User: The target is a DUF4252 domain-containing protein from Bacteroidales.

Target sequence: MKHFLLTLLLTFIVGVCSAQTEHMKFKGVPMEGTLQTFTSKLKAKGFMPIGVQDGVSLLKGEFAGYKDCTIGAVADKSGMICKVSVIFPAMDKWGDLERCYSNYKSMLSEKYGDPKDCVENFQHDYVNDDSSKKYELEMDRCKYYCIFNGDNGEIQLEITHQSMTCYVMLSYFDNANQEKLRKQIMDDL

Starting minibinder: QGETRYEEASDFTEEDIAFLGVVWFRLAYGPDGKDEDVFQEASQNFMDNVRAVKKKDAEDADGN

Folding the sequences together gives this model.
């Protein structure tokens, strides 16, 4: 009598739920592997590599209708990809920033459902024109972001700045890499 | 110490390079690293590296 190794197979098949560690995808490329490998895969998708410095790989290319986006791939301390950001061209007017942000918020909502977190406010209730809104953003008196659940990670869309340079940024985070990074930090503690 | 490598920069304007410095700094230092003095110092180093690649690309295009 034989169970097709069924008893052993059942035990092994349950153990073989070596559940494929699924990763968030960026442009169809899984967010896994080294920064160099991931950069090469983005190059194969038509992005132009610029350079790598201090665990950050920058590329130029078209993303979601904008021809001149900057793509940033970020590695953790082990050299493995953990974050990918799309930075849209800088914009001088709040209206342009808000339209860009709202457009992608709408499309991301259609693809992934309502954001799980959304903060779109200014500290002061009297702020109501574009010049004042841009100034409040530059003074860090504005929080303007939303976070979506992706298939295997999180997606964050935000309006932000450095000094007087204001821009929209879209970031992709991978669940599996985030858990691995957390464990690495815990090991240091 | 991550690997430092630059692929191509011959067509970048100074405005392009400055924006790349903003992006690089944000990604390398994170959202909490907004200090203006730290930004100016760190991004200057990054921008100088990009300028060095741009100069090398222009020299290679000379064809000598």
């Amino acid at each position: 009598m034989k169970h097709f190794l069924l008893t052993l197979l059942l035990t092994f098949i349950v153990g073989v739920c070596s559940a494929q560690t699924e990763h968030m995808k960026f442009k169809g490329v899984p967010m896994e592997g080294t920064l160099q490998t991931f950069t090469s895969k983005l190059k194969a998708k038509g992005f132009m590599p610029i350079g790598v410095q201090d665990g950050v790989s920058l590329l130029k290319g078209e993303f979601a209708g904008y021809k001149d986006c900057t793509i940033g791939a970020v590695a953790d301390k082990s050299g493995m990809i953990c974050k990918v950001s799309v930075i849209f061209p800088a914009m001088d007017k709040w209206g342009d920033l808000e339209r860009c942000y709202s457009n992608y918020k709408s499309m991301l909502s259609e693809k992934y459902g309502d954001p799980k977190d959304c903060v779109e406010n200014f500290q002061h209730d009297y702020v109501n024109d574009d010049s004042s809104k841009k100034y409040e953003l530059e003074m860090d008196r504005c929080k303007y972001y939303c976070i979506f659940n992706g298939d295997n990670g999180e997606i964050q869309l935000e309006i932000t700045h450095q000094s007087m340079t204001c821009y929209v940024m879209l970031s992709y985070f991978d669940n599996a890499n985030q858990e691995k990074l957390r464990k690495q930090i815990m090991d240091d503690l | 110490q991550g690997e430092t490598r630059y692929e191509e920069a011959s067509d970048f304007t100074e405005e392009d390079i400055a924006f790349l410095g903003v992006v690089w700094f944000r990604l390398a230092y994170g959202p909490d690293g907004k200090d203006e003095d730290v930004f100016q110092e760190a991004s200057q180093n990054f921008m100088d590296n990009v300028r060095a690649v741009k100069k090398k690309d222009a020299e290679d295009a000379d064809g000598n």

Reply: Every structure and binding effect discussed here is computed rather than measured.

User: What does L27F do to the binder?

Reply: Leu27, in the binder's first helix, rests on the target's Val56, Gly72 and Val74. The substitution is predicted to be severely damaging. Phenylalanine also reaches target Leu58, Ser85, Ile87 and Met169, but binder Phe12 and Phe19 lose some packing. The ring may be too bulky to fit without shifting the binder.

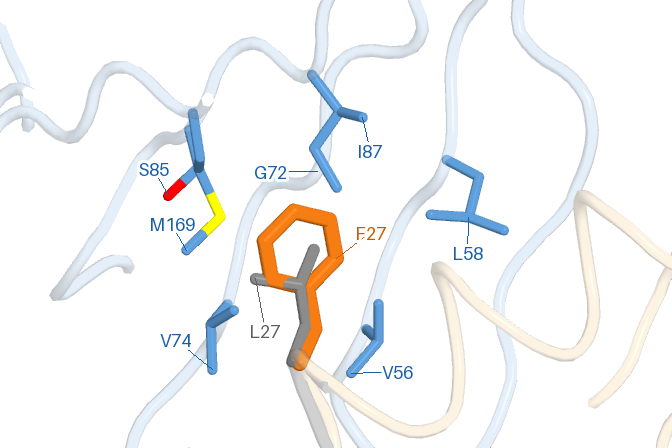
L27F is shown with the old side chain gray, the new one orange and target residues, including Val56, Gly72 and Val74, blue. In every panel, a dashed line is a polar contact in that particular model; the description keeps to bonds found in a majority of the models.

User: What about R26M?

Reply: Binder Arg26, in the same helix, forms a salt bridge with target Glu158, hydrogen-bonds to Thr160 and lies against Met169. Methionine is predicted to diminish binding. It only grazes the target, and binder Phe19 and Val22 lose contact with target Tyr167. A neutral side chain probably cannot replace arginine's charge pairing and hydrogen bond.

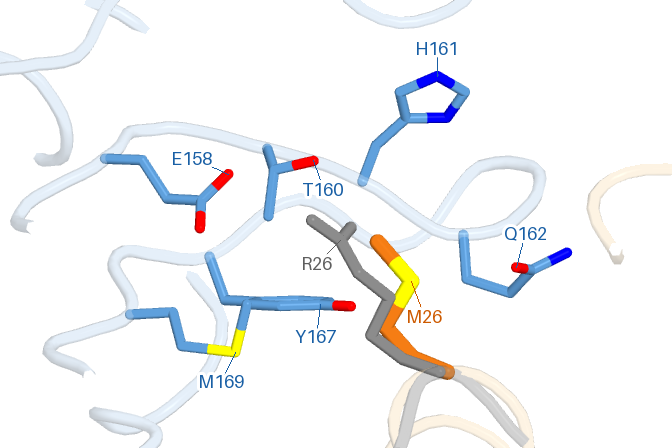
R26M is shown near target Glu158, Thr160, Tyr167 and Met169.

User: How does E7D+F25K fare?

Reply: Glu7, in the binder's strand, contacts target Pro49 and Ile50, bonding backbone to backbone with the latter. Phe25, in the first helix, leans on target Gln162. This pair is predicted to be damaging. Both new residues make only faint contact, and the strand loses hydrogen bonds to target Ile50, Val52 and Gln53. Looser strand pairing is a plausible cause, though neither substitution can be blamed alone.

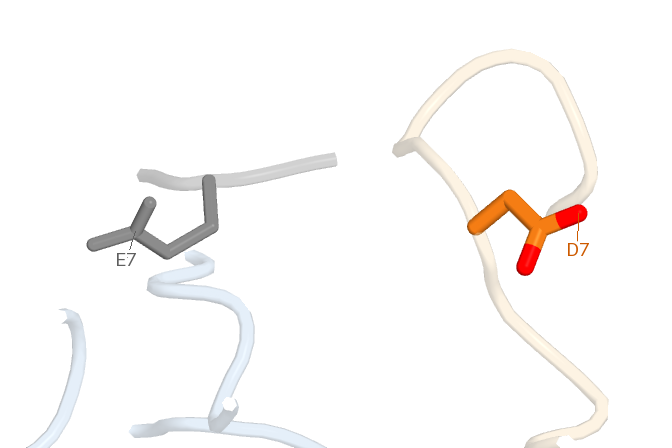
E7D is shown with the old binder laid onto the new pose and no target residue close enough to draw.

User: And Y6W+L27Y?

Reply: Tyr6, in the binder's strand, lies over target Gly51 and hydrogen-bonds to Gln53, while binder Leu27 covers target Val56, Gly72 and Val74. The variant is predicted to diminish binding sharply. No reliable bound arrangement emerges, so its contacts are unknown. Crowding at position 27 would fit the L27F result, but tryptophan may contribute.

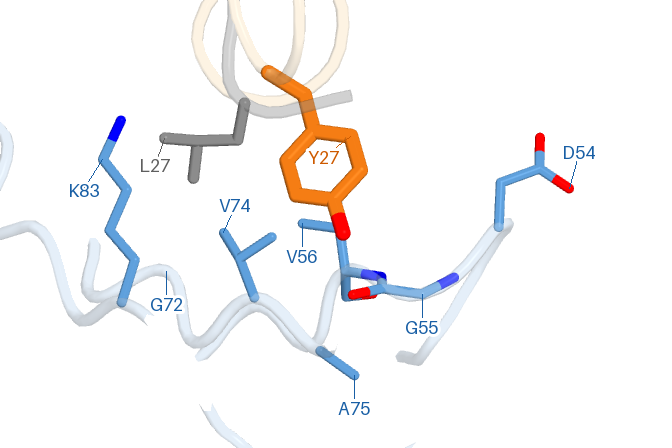
L27Y is overlaid on the earlier design's pose, near target Val56, Gly72 and Val74.

User: What happens with E3R+K34R?

Reply: Both sit in binder loops. Glu3 brushes target Val52 and Gln53, while Lys34 forms a salt bridge with target Asp140 and hydrogen bonds with His161 and Gln162. The pair is predicted to be tolerated, without gain, so the start remains the best design so far. Arg3 has no lasting contact. Arg34 keeps lysine's partners and adds target Thr160, but the binder's strand loses bonds to target Val52 and Gln53. Gains and losses may cancel.

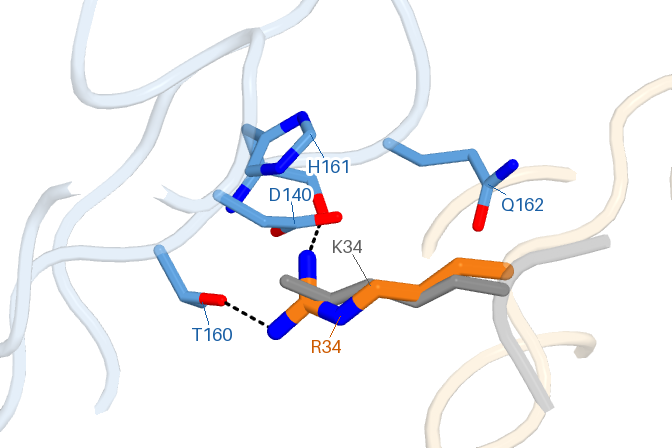
K34R is shown with target Asp140, Thr160, His161 and Gln162.

User: What about Y6F+F12L?

Reply: Binder Tyr6 contacts target Gly51 and Gln53, and Phe12, in a binder loop, rests on target Met48 and Ile50. Together the substitutions are predicted to boost binding, and both carry forward in the best design so far. Phe6 lies against target Ile50 and Gly51 without the Gln53 hydrogen bond, while Leu12 just skims Ile50. These contacts do not clearly explain the gain or show which substitution supplies it.

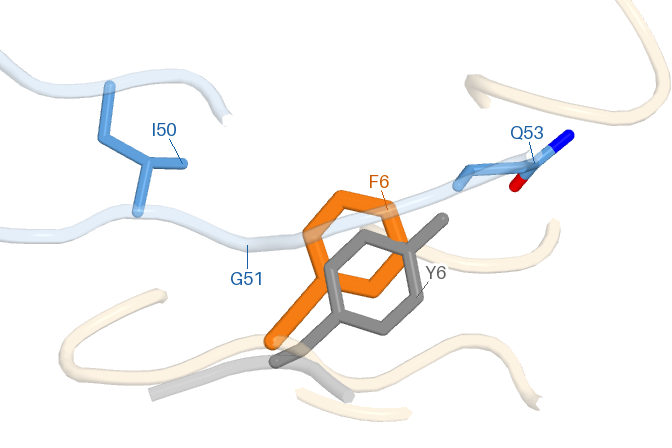
Y6F is shown with target Ile50, Gly51 and Gln53.

User: How does R26I+E36D compare with that?

Reply: Binder Arg26 engages target Glu158, Thr160 and Met169, and Glu36, in the binder's second helix, hydrogen-bonds to target Ser163. The combination is predicted to be damaging. Ile26 settles against target Gln162 and Tyr167, and Asp36 finds no steady partner. As with R26M, losing arginine's polar bonds is a likely cost, although E36D may share the blame.

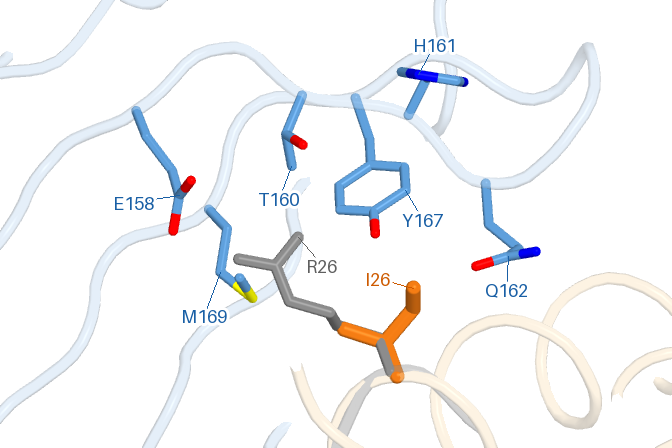
R26I is shown near target Glu158, Thr160, Gln162 and Tyr167.

User: What does V23A do?

Reply: Val23, in the binder's first helix, touches target Ile87. Alanine is predicted to be tolerated, with no advantage, and is not kept. It makes little contact, but binder Leu27 now reaches target Ile87 and binder Phe19 reaches target Pro89. These neighbours may compensate for the smaller side chain.

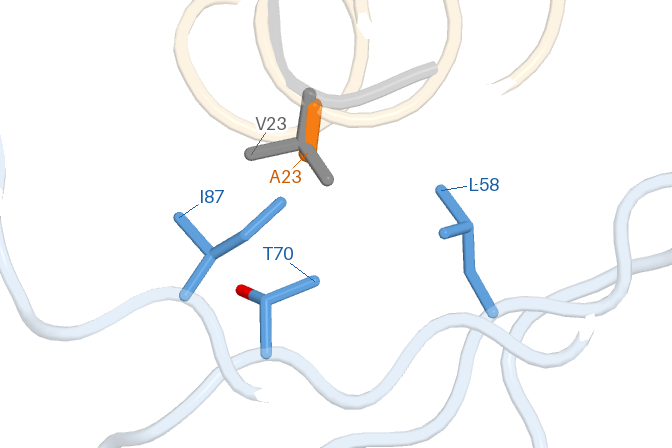
V23A is shown with target Leu58, Thr70 and Ile87.

User: And N45D?

Reply: Asn45, in the binder's second helix, hydrogen-bonds to target Gln53. Predicted binding is essentially unchanged, and asparagine stays. Asp45 makes no lasting contact, which suggests the bond is dispensable, perhaps because binder Trp24, Phe46 and Asn49 also hold that glutamine.

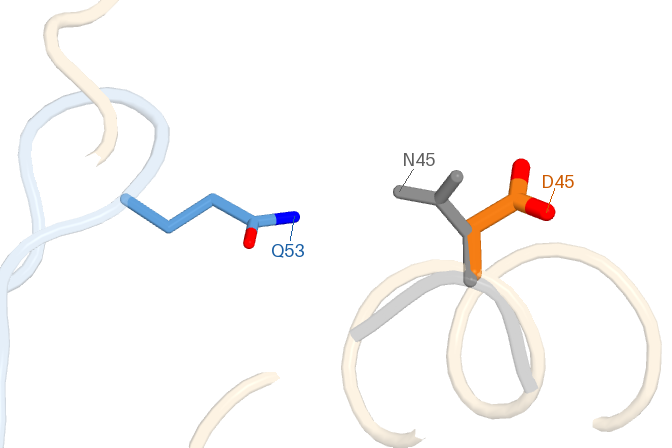
N45D is shown beside target Gln53.

User: What is the effect of F25L?

Reply: Binder Phe25 lies against target Gln162. Leucine is predicted to be tolerated but no better, so it is not adopted. It only brushes that glutamine, which binder Val22 now contacts, and binder Val23 gains target Leu58. Such packing may offset the losses, which include bonds from binder Lys34 and Glu36 to target Asp140 and Ser163.

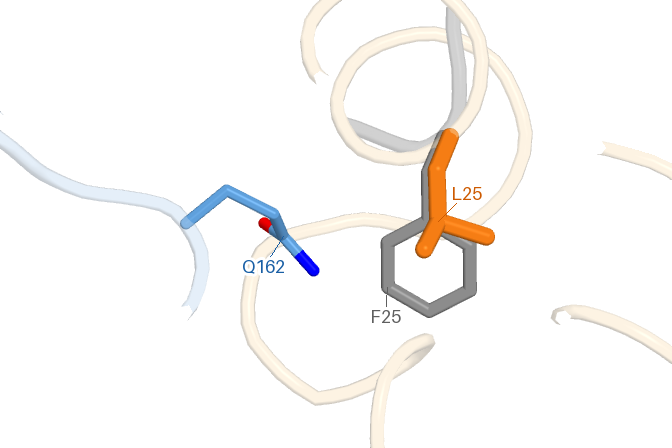
F25L is shown beside target Gln162.

User: How about E8N?

Reply: Glu8, in the loop after the binder's strand, scarcely reaches target Met48. This substitution is predicted to be advantageous and joins the best design so far. Asn8 sits against Met48 and hydrogen-bonds to the backbone of target Pro49, while binder Glu7 and Leu12 gain packing on target Pro49 and Ile50. Unlike a carboxylate, an amide can donate a hydrogen bond, which may help secure this end of the strand.

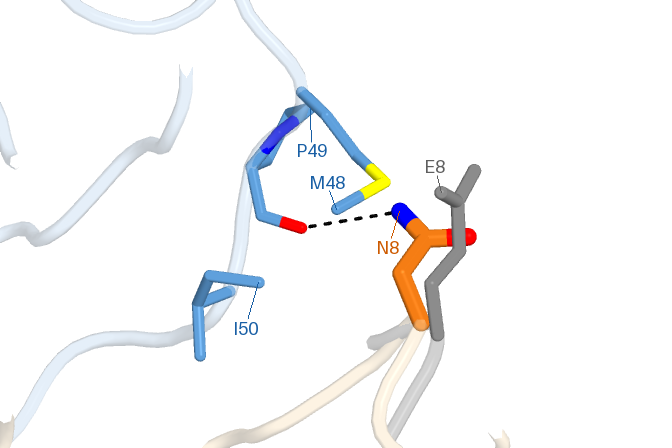
E8N is shown with target Met48, Pro49 and Ile50.

User: What happens with L12I+L27E?

Reply: Binder Leu12 now contacts target Ile50, and binder Leu27 still covers target Val56, Gly72 and Val74. The pair is predicted to be highly damaging, and no dependable bound structure results. Burying a negative charge on that nonpolar patch is the likeliest problem, though the effect of L12I cannot be separated.

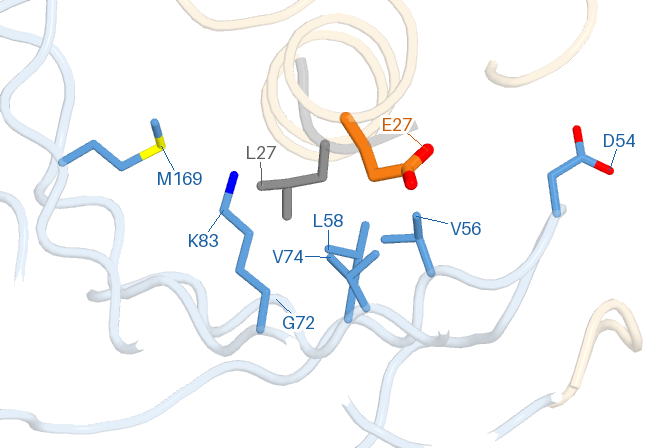
L27E is overlaid on the earlier design's pose, near target Val56, Leu58, Gly72 and Val74.

User: And E3F+F19I?

Reply: Binder Glu3 lightly touches target Val52, Gln53 and Asp54. Phe19, in the first helix, nestles among target Ile87, Ala90, Thr165 and Tyr167. This variant is predicted to diminish binding. Phe3 gains target Gly51, but Ile19 makes only glancing contacts and the strand's backbone bonds rearrange. Isoleucine probably cannot fill the ring's place, although the altered strand pairing could also matter.

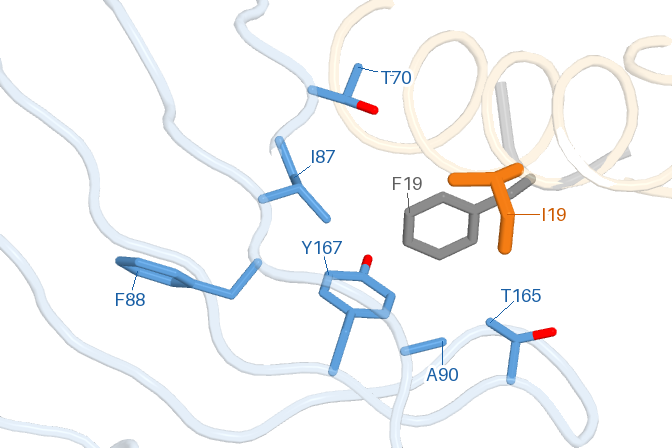
F19I is shown near target Ile87, Ala90, Thr165 and Tyr167.

User: What does F39I do?

Reply: Phe39, in the binder's second helix, rests on target Gln162. Isoleucine here is predicted to be damaging. It hardly reaches the glutamine, and binder Phe25 loses its contact there too, although binder Val22 gains one. The ring may support packing around this site in a way that a shorter, branched side chain cannot.

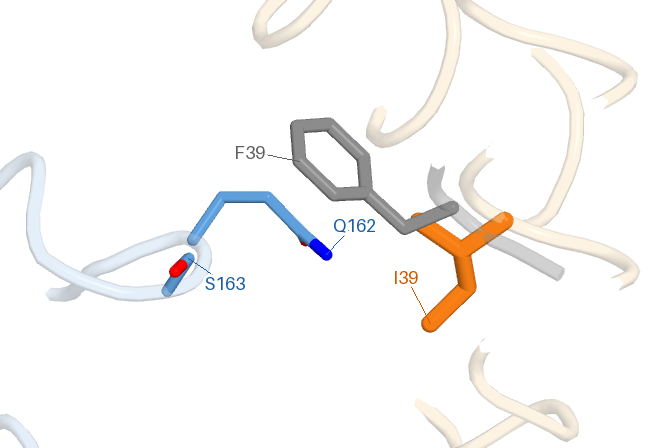
F39I is shown with target Gln162 and Ser163.

User: How does Q1L fare?

Reply: Gln1, at the binder's tip, grazes target Asp54 and Gly55. The substitution is predicted to be neutral and is not retained. Leu1 forms a backbone hydrogen bond with target Gly55, but a bond at a presumably mobile chain end may be worth little.

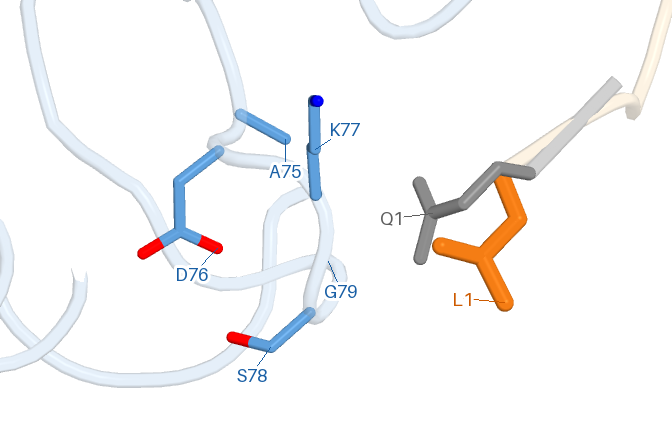
Q1L is shown with target residues Ala75 through Gly79.

User: What about L27Y alone?

Reply: Binder Leu27 occupies the target patch of Val56, Gly72 and Val74. Tyrosine is predicted to diminish binding greatly, leaving no trustworthy placement of the binder. The penalty therefore does not require Y6W. Taken with the phenylalanine and glutamate variants, this suggests a site that needs a nonpolar side chain of modest size.

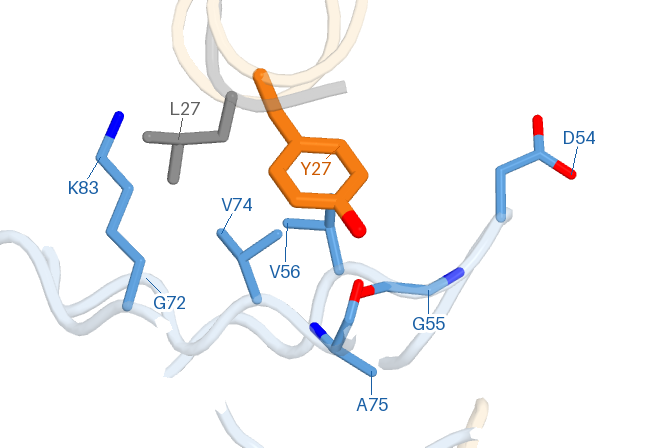
L27Y is overlaid on the earlier design's pose, among target Val56, Gly72, Val74 and Lys83.

User: What is the effect of F6W+R26T?

Reply: Binder Phe6 covers target Gly51, and binder Arg26 engages target Glu158, Thr160 and Met169. Changing both is predicted to be damaging. Trp6 contacts target Ile50 and Gly51, while Thr26 keeps target Met169 and hydrogen-bonds to Tyr167. The missing Glu158 salt bridge is again a likely cause, but binder Arg5 also loses its backbone bond to target Val52, and tryptophan may play a part.

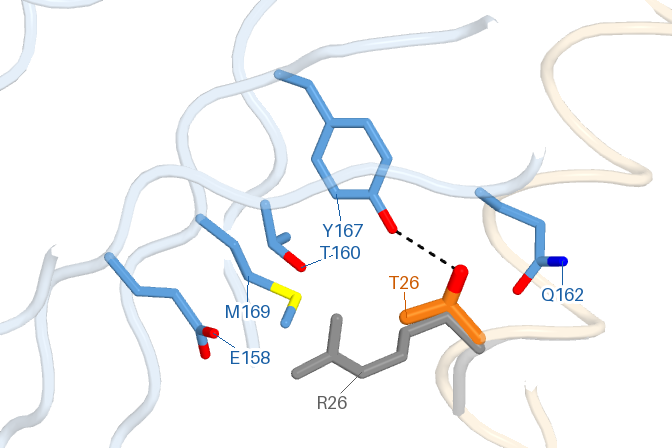
R26T is shown near target Glu158, Thr160, Tyr167 and Met169.

User: And A9V?

Reply: Ala9, in the loop after the binder's strand, has no steady contact with the target. Valine is predicted to boost binding and enters the best design so far. It only skims target Ile50, and binder Leu12 loses its packing there, so the contacts do not explain the gain.

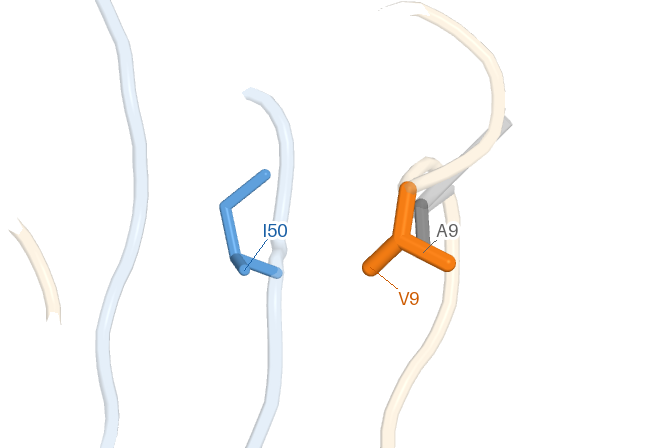
A9V is shown beside target Ile50.

User: Which design is best overall?

Reply: The one carrying Y6F+E8N+A9V+F12L, a combination predicted to boost binding greatly over the start.

Final sequence: QGETRFENVSDLTEEDIAFLGVVWFRLAYGPDGKDEDVFQEASQNFMDNVRAVKKKDAEDADGN

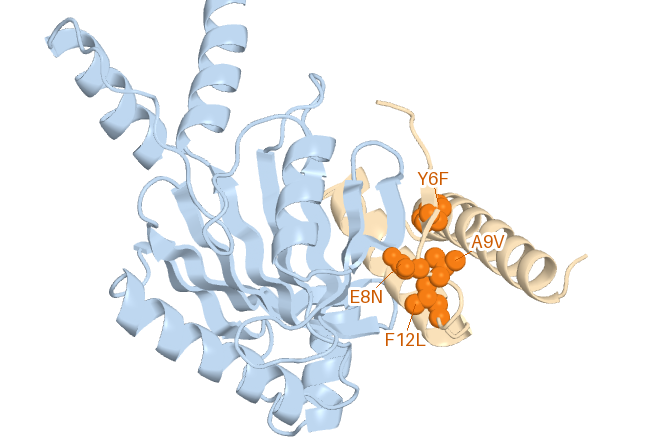
The whole final complex is shown with the target pale blue, the binder pale orange and side chains that differ from the start as orange spheres.

User: What does this target want from a binder?

Reply: The predictions favor a helix fitted closely to the target's strands. Binder position 27 is the most sensitive of those varied, with leucine suiting target Val56, Gly72 and Val74. Position 26 favors arginine, which reaches target Glu158 and Thr160. Phenylalanine is preferred at 39, against target Gln162, and probably at 19, against target Ile87 and Tyr167, although that evidence comes from a paired substitution.

They also favor a short binder strand, with Arg5 and Glu7 bonding through their backbones to target Val52 and Ile50, followed by asparagine at 8 and valine at 9. Binder Phe6 and Leu12 are supported only as a pair. Binder Trp24, Phe46 and Asn49 surround target Gln53 in the modelled complex, but no variant tests them.

There is more latitude at binder positions 1, 3, 23, 25, 34 and 45, each of which accepts a substitution in some variant. The predictions argue against aromatic or acidic residues at 27, uncharged replacements for Arg26, and trading the rings at 19 or 39 for isoleucine. Extra contacts alone are a poor guide, since a larger side chain can touch more of the target while its neighbours lose their hold.